Client: The target site is nearly all grease: helices lined with Phe, Leu, Val and Ala, offering few charges to grip. How does a small helical binder hold such a surface without just being sticky? The target is a cyclic nucleotide-binding domain-containing protein from Verrucomicrobiota, and the binder is a 70-residue minibinder.
Target sequence: MPKVDSDVNILSEQQARARQLSLPRDGLLSGVNEEFIAELQLNGTFVEYNQQTIVSAGRPADYIFCVISGRVELSRRNEDFGKAHVAALGSGQWYGEREVFLRVPADEEAFAEGEVILWTIPPDTLRNLFFSSPGAVQLLFNFGVLLAQKLAVKTPVAQASSL
Starting template: GDEEFERAIAGFSEEYRRAFRRLVRALRKIKRGEDTQRNLREFIKAFRKMLSNSELMKVVYKAIAKIIAE

Here is the predicted structure of the unmutated complex.
Amino acid sequence: MPKVDSDVNILSEQQARARQLSLPRDGLLSGVNEEFIAELQLNGTFVEYNQQTIVSAGRPADYIFCVISGRVELSRRNEDFGKAHVAALGSGQWYGEREVFLRVPADEEAFAEGEVILWTIPPDTLRNLFFSSPGAVQLLFNFGVLLAQKLAVKTPVAQASSL
Amino acid sequence: GDEEFERAIAGFSEEYRRAFRRLVRALRKIKRGEDTQRNLREFIKAFRKMLSNSELMKVVYKAIAKIIAE
Repeated sequence: MPKVDSDVNILSEQQARARQLSLPRDGLLSGVNEEFIAELQLNGTFVEYNQQTIVSAGRPADYIFCVISGRVELSRRNEDFGKAHVAALGSGQWYGEREVFLRVPADEEAFAEGEVILWTIPPDTLRNLFFSSPGAVQLLFNFGVLLAQKLAVKTPVAQASSL
Repeated sequence: GDEEFERAIAGFSEEYRRAFRRLVRALRKIKRGEDTQRNLREFIKAFRKMLSNSELMKVVYKAIAKIIAE
């Protein structure tokens, strides 16, 4: 679970059901069967943030999340310019899959811009689901493809310097 | 290294072992920045061939994590 400031609201199962919160079926869950998505959702937690830090850079990789609603800004520390924008995450987008796989610190800060609802799961719980449920095969494939795609966009130094 | 991977896949069919080796080779080339878009397509193709075997997919997951961490 992402570390939380004092204003974080961890939603109970009753609160999540009353608000009809569920994991988006696109993106990383594309093609994943509904029985496994239900199992996955039961093993995680919906969390509400408001205008506050979700993930501080440099911490041990011990959480993964999906944005359910709202906007999360990712930024990275630059020696010369301080924090620089990296990306924004919206509904259905995920963070932390690389850090969980590699067990490395997050190198980006994640910040909730206004009201944000996340879904999060302990990384060890997710890894156990990968190995204990046949339904996890499609999700594991989707994760592996995502990691390879991110690795492929890491430009060799010569190509990156062409600008 | 590669001996560890060969031991991990020894119990699978030759077709599966071949797909696994192609996946590893493609991923390492992507990491080195070699023909990254072509090798991404090769990675996905090889990965897809192994989807029907859930035990093999556990080995693949660990291999992907290990190679990215190298």

Consultant: It has to match shape and polarity position by position. In the template, binder helices 2, 3 and 4 all face the target. Both the structures and the outcomes discussed here are computed; nothing has been measured.

Client: The first candidate is L51W+S54P, at the end of binder helix 3 and the start of helix 4. How does it fare?

Consultant: It is predicted to bind far more weakly, so the template stays. Binder Leu51 sits against target Val137 and Phe141, while binder Ser54 only grazes Val137. With both changes, the model finds no placement it trusts. Trp is much bulkier than Leu and may not fit, but the pair can't be separated.

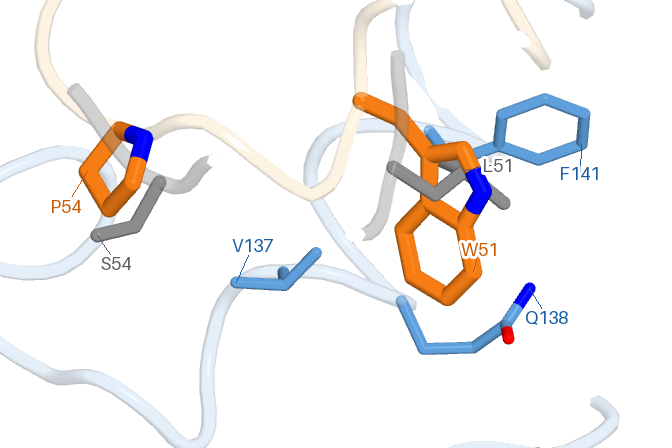
L51W+S54P near target Val137, Gln138 and Phe141, with old side chains gray, new ones orange and target residues blue. In every panel, a dashed line is a polar contact in that particular model; the discussion ignores those that don't recur across predictions.

Client: Next is F47A, in the middle of binder helix 3.

Consultant: This candidate is inferior by the score, and the template is kept. Phe47 lies on target Phe141 and Gly144. Ala47 leaves no reliable contacts to read, probably because its tiny side chain gives up most of that apolar surface.

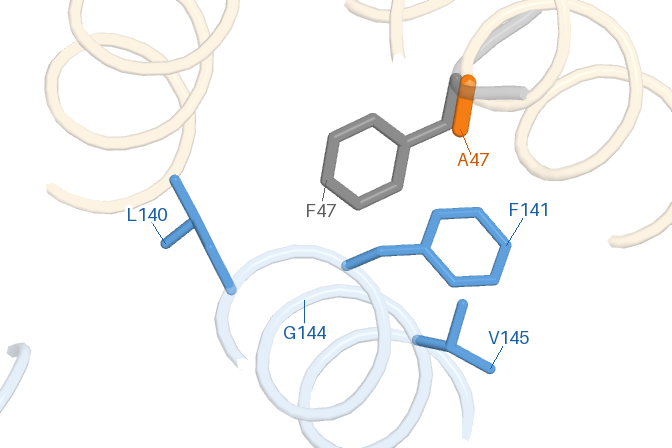
F47A, laid onto the earlier design's pose, near target Leu140, Phe141, Gly144 and Val145.

Client: One turn earlier on the same helix, what does F43V do?

Consultant: By the score it is far inferior, and the template is unchanged. Phe43 rests on target Gly144 and Ala148, two small residues that leave room for a ring. Val43 yields no dependable pose; it is likely too small to fill the space.

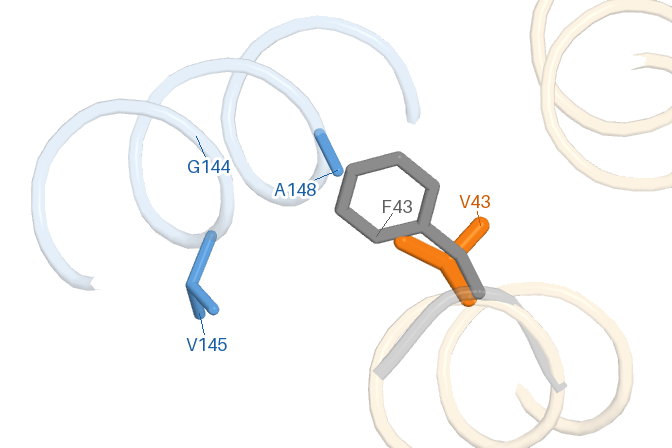
F43V near target Gly144, Val145 and Ala148.

Client: And F43P, at that same position?

Consultant: Binding is again predicted to be much weaker, so Phe43 remains. Its contacts with target Gly144 and Ala148 can't be traced in the new model. Pro lacks the aromatic ring and also tends to disrupt a helix, so the damage may go beyond one side chain.

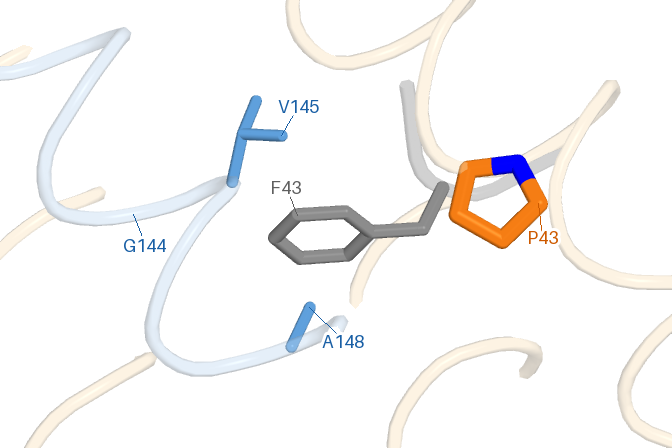
F43P, laid onto the earlier design's pose, near target Gly144, Val145 and Ala148.

Client: Now I44Y, the neighboring residue on binder helix 3.

Consultant: The candidate is predicted to bind far more weakly, and the template carries on. Ile44 touches target Val145, one aliphatic side chain against another. Tyr44 has no trustworthy placement. A larger side chain with a polar hydroxyl is probably a poor swap here.

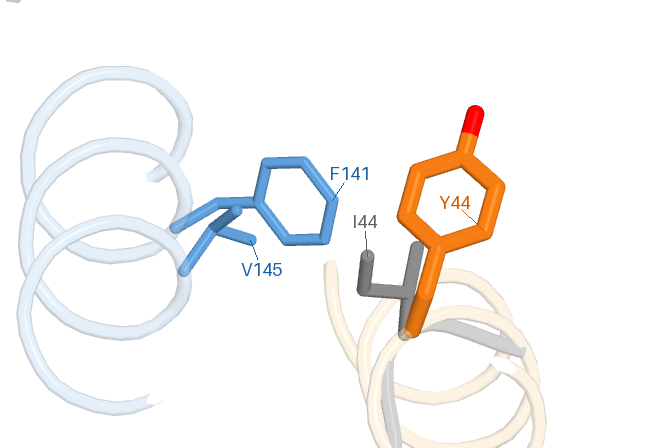
I44Y, laid onto the earlier design's pose, near target Phe141 and Val145.

Client: G33M changes the loop between binder helices 2 and 3. What happens?

Consultant: It comes out far inferior by the score, so Gly33 stays. Gly33 makes only a glancing contact with target Pro156, and the Met33 model is too uncertain to show new ones. Perhaps the loop needs glycine's small size or flexibility; the contacts alone don't settle it.

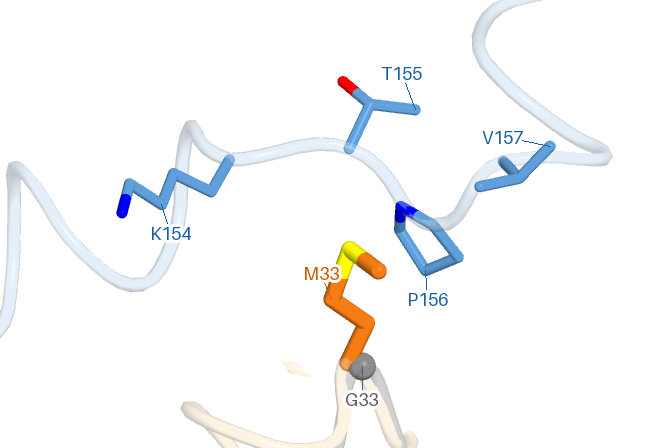
G33M, laid onto the earlier design's pose, near target Lys154, Thr155, Pro156 and Val157.

Client: Back to the end of helix 3, with L51V.

Consultant: Predicted binding is weaker, and the template keeps Leu51. That residue covers target Val137 and Phe141, but no confident arrangement emerges for Val51. Val is also apolar, so the likely shortfall is reach: it is one carbon shorter.

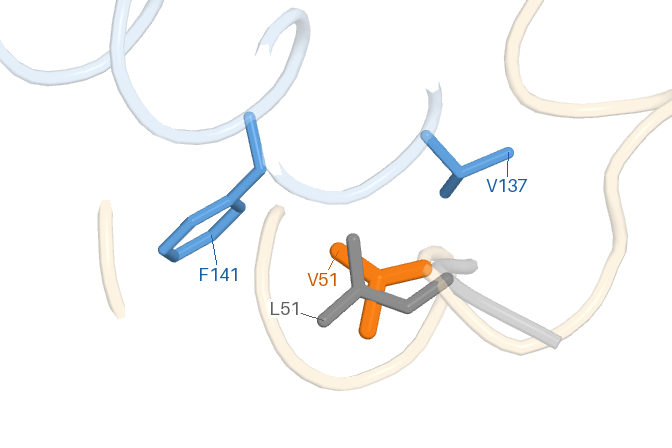
L51V near target Val137 and Phe141.

Client: T36N+F47K makes two changes on binder helix 3.

Consultant: This one is inferior by the score, and neither change is carried forward. Binder Thr36 just brushes target Ala152, whereas Phe47 sits on target Phe141 and Gly144. Neither replacement has a readable pose. A charged Lys47 beside target Phe is a plausible cause, though the pair leaves Asn36's share unknown.

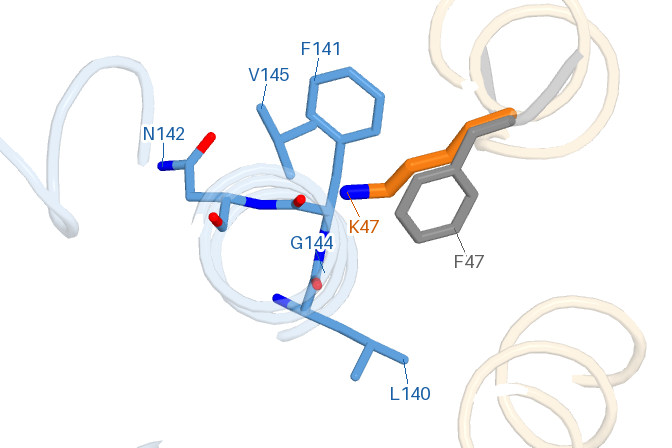
F47K, laid onto the earlier design's pose, near target Leu140, Phe141, Asn142, Gly144 and Val145.

Client: What about K31E, at the end of binder helix 2?

Consultant: It is predicted to bind far more weakly, so Lys31 is retained. Lys31 lies along target Leu151, where its long carbon chain can meet an apolar side chain. Glu31 gives no reliable contacts. It is shorter and reverses the charge, and either could hurt.

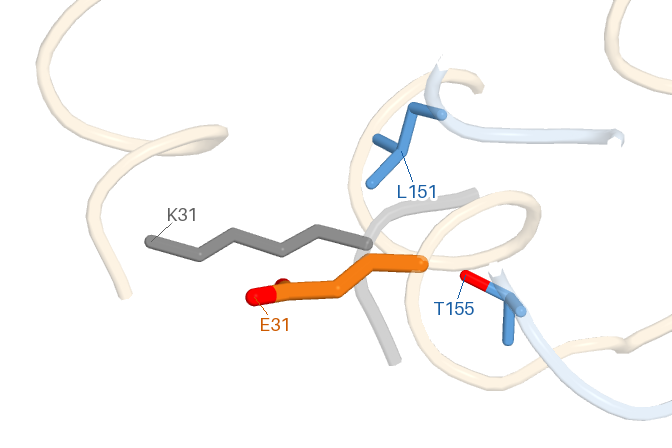
K31E near target Leu151 and Thr155.

Client: Its neighbor next: I30A.

Consultant: The score puts it far below the template, which is unchanged. Ile30 nestles against target Leu151 and Ala152. The model offers no firm position for Ala30, and the simplest inference is lost apolar bulk.

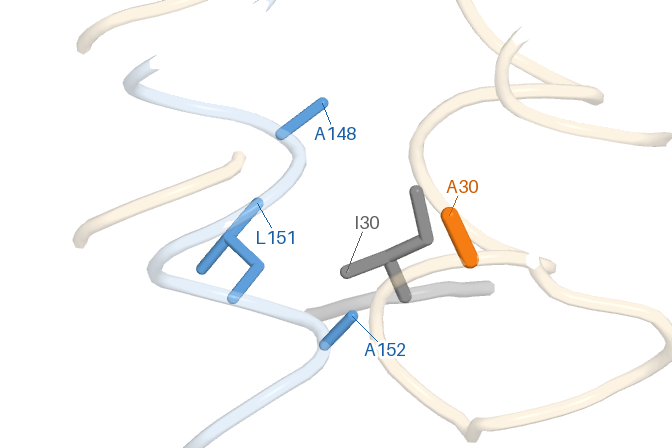
I30A near target Ala148, Leu151 and Ala152.

Client: Another change in the middle of binder helix 3: F47M.

Consultant: It is superior by the score, and Met47 joins the template. Phe47 touches target Phe141 and Gly144; Met47 keeps both and adds target Val145. Met is apolar like Phe but more flexible, which may help it follow this surface.

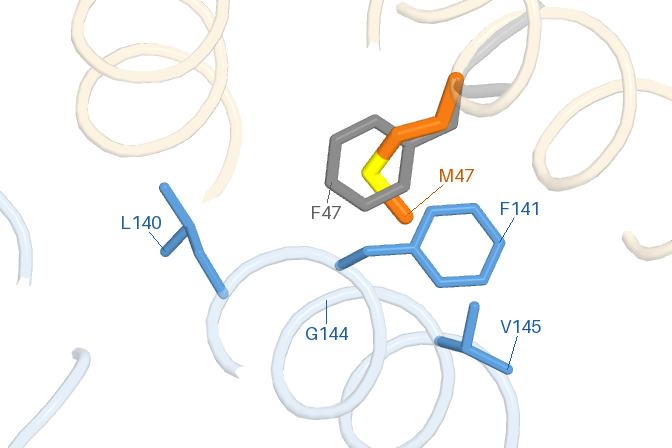
F47M near target Leu140, Phe141, Gly144 and Val145.

Client: On that updated template, S54Y, at the start of binder helix 4?

Consultant: It is predicted to bind far more tightly, so Tyr54 is carried forward with Met47. Ser54 barely reached target Val137. The Tyr54 side chain hydrogen-bonds to the backbone of target Phe130, Phe131, Ser132 and Ser133, and it covers Phe130, Phe131, Ser133, Pro134 and Val137. As the only change, it earns the credit, plausibly by pairing an aromatic ring with a polar hydroxyl.

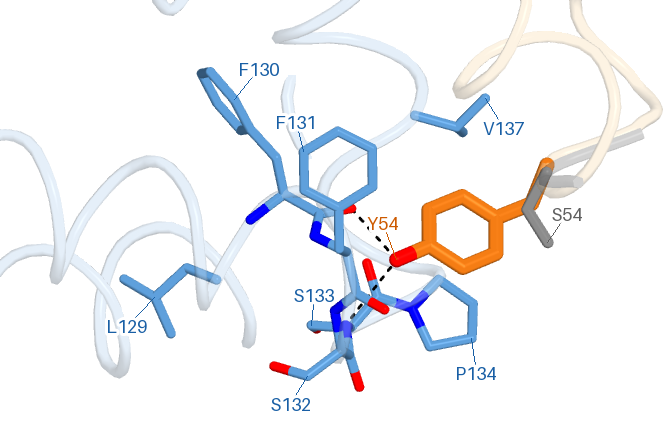
S54Y near target Leu129, Phe130, Phe131, Ser132, Ser133, Pro134 and Val137.

Client: Then L51R+Y54E, changing two binder positions at once.

Consultant: This is far inferior by the score, and the template holds. Arg51 keeps target Phe141 but loses Val137. Glu54 keeps only Val137, giving up Tyr54's hydrogen bonds and its other contacts. Binder Lys58 does gain a hydrogen bond to the backbone of target Phe131, yet that doesn't compensate. Two charges replacing apolar and aromatic groups probably suit this surface badly, though their shares are unknown.

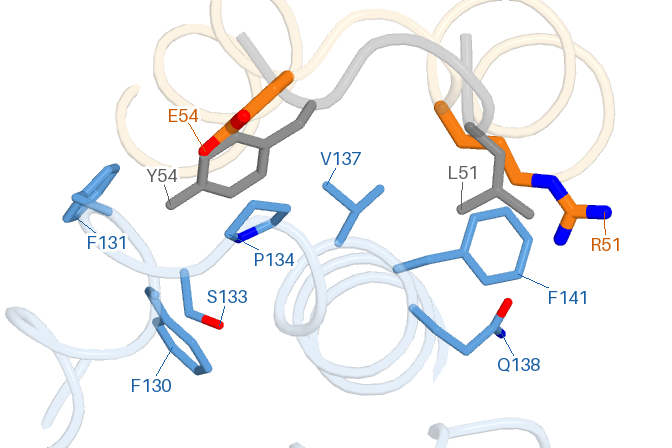
L51R+Y54E near target Phe130, Phe131, Ser133, Pro134, Val137, Gln138 and Phe141.

Client: M47L+Y54P also touches two binder positions. How does it compare?

Consultant: Its binding is predicted to be much weaker, so both template residues stay. Leu47 retains target Phe141 and Gly144 but drops Val145. Pro54 retains Val137 alone, without the hydrogen bonds. Pro has neither ring hydroxyl nor aromatic surface, which may explain much of the loss, but Leu47 isn't tested separately.

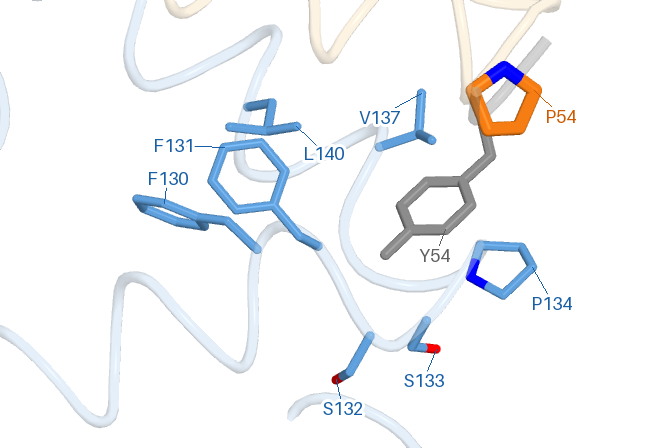
Y54P near target Phe130, Phe131, Ser132, Ser133, Pro134, Val137 and Leu140.

Client: R48I+K58R changes one residue on binder helix 3 and one on helix 4.

Consultant: By the score the candidate is far inferior, and the template is unchanged. Arg48 lies on target Phe141, and Lys58 on target Phe131. Neither new side chain has a pose worth reading. Since K58R preserves the positive charge, charge loss there can't be the reason; beyond that, the contacts don't explain the result.

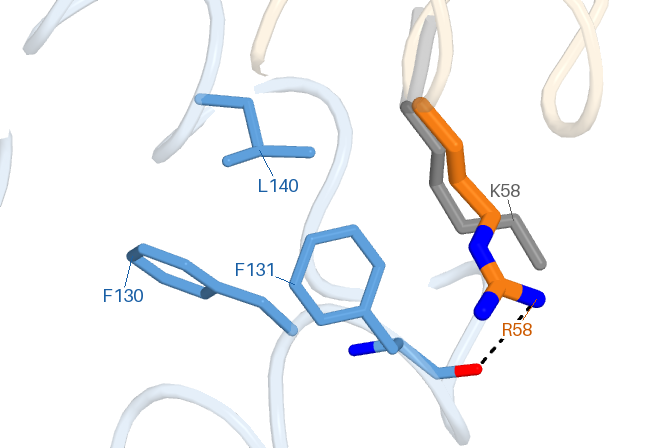
K58R near target Phe130, Phe131 and Leu140.

Client: Further along binder helix 4, Y61F+A65V.

Consultant: The pair is predicted to bind more tightly, and both changes enter the template. Tyr61 touches target Phe101, Phe130, Phe131 and Leu140; Phe61 keeps these and adds Phe143, Gly144 and Leu147. Val65 now rests on Phe101, which Ala65 hardly met. Removing a hydroxyl and adding apolar bulk both suit a greasy pocket, but the gain belongs to the pair.

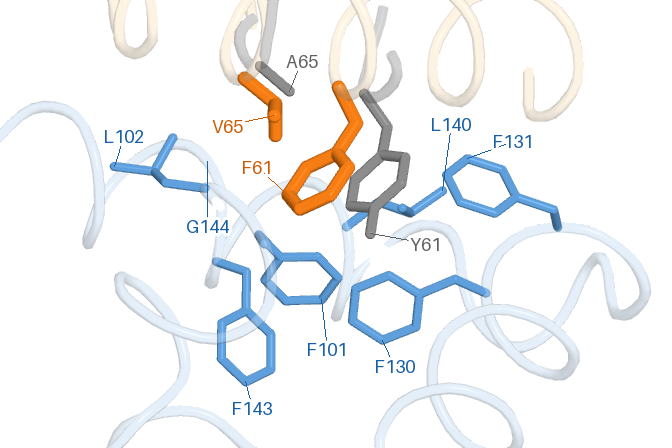
Y61F+A65V near target Phe101, Leu102, Phe130, Phe131, Leu140, Phe143 and Gly144.

Client: With those in place, what does M57L do on binder helix 4?

Consultant: It scores level with the template, so Met57 is kept. Both Met57 and Leu57 touch target Val137, Leu140 and Phe141. The two side chains are apolar and similar in size, so the tie is unsurprising.

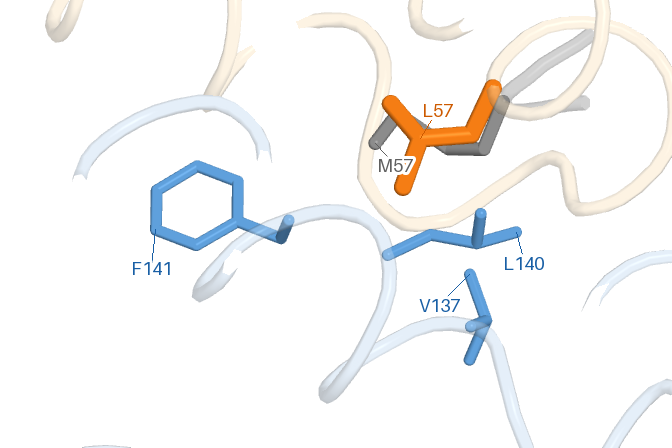
M57L near target Val137, Leu140 and Phe141.

Client: F43W+F61Y alters two aromatic residues, on binder helices 3 and 4.

Consultant: The prediction is far weaker binding, and the template keeps both Phe residues. Trp43 holds target Gly144 and Ala148 and even adds Val145. Tyr61 gains a hydrogen bond to the backbone of target Phe101 but loses Phe143, Gly144 and Leu147. Extra polarity at 61 and extra bulk at 43 are both suspects, and the pair can't say which matters more.

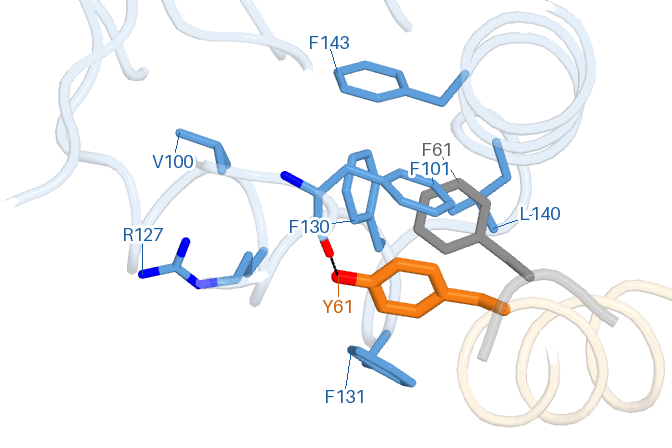
F61Y near target Val100, Phe101, Arg127, Phe130, Phe131, Leu140 and Phe143.

Client: And L51F, back at the end of binder helix 3?

Consultant: There is no real difference by the score, so Leu51 stays in the template. Leu51 and Phe51 meet the same target residues: Val137, Gln138 and Phe141. Both are sizable and apolar, which is probably what counts here.

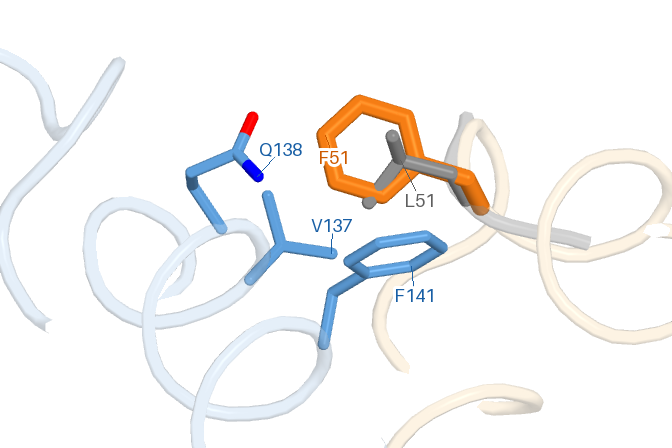
L51F near target Val137, Gln138 and Phe141.

Client: So which design leads overall, and what does it carry?

Consultant: The best is the starting design plus F47M+S54Y+Y61F+A65V. It is predicted to bind far more tightly than the start, with a confidently modelled interface.
Best design: GDEEFERAIAGFSEEYRRAFRRLVRALRKIKRGEDTQRNLREFIKAMRKMLSNYELMKVVFKAIVKIIAE

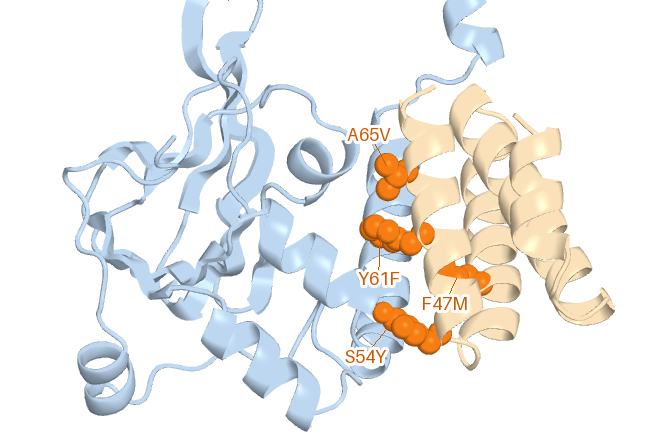
The whole final complex, with the target pale blue, the binder pale orange, and the side chains that differ from the start shown as orange spheres.

Client: What does this target want from a binder, then?

Consultant: The predictions favor a mostly apolar face with a well-placed polar group. On binder helix 4, position 54 wants Tyr: its ring covers target Pro134 and Val137 while its side chain hydrogen-bonds to the backbone around target Phe130 to Ser133. Pro and Glu fared badly there, though always alongside another change.

Position 61 appears to prefer Phe, deep among target Phe101, Phe131, Leu140 and Leu147, with Val65 beside it; that preference rests on paired changes. Position 57 accepts Met or Leu.

On helix 3, position 43 wants Phe. Val and Pro are each far worse, and Trp failed only in a pair. Position 47 favors flexible, apolar Met over Phe, and Ala is worse than Phe; Lys and Leu lost only in pairs. Position 51 takes Leu or Phe, while Val falls short. Position 44 should stay Ile rather than Tyr.

On helix 2, keep Ile30 for its bulk and Lys31 rather than Glu, both against target Leu151. Leave Gly33 in the loop.

What to avoid, then, is trimming the apolar side chains that fill this surface, or placing charge where they sit. Polarity isn't banned: Tyr54 has backbone partners to satisfy it. Nor does a longer contact list guarantee a better score, as Trp43 and Tyr61 show together. Whether any of these designs truly binds remains unknown.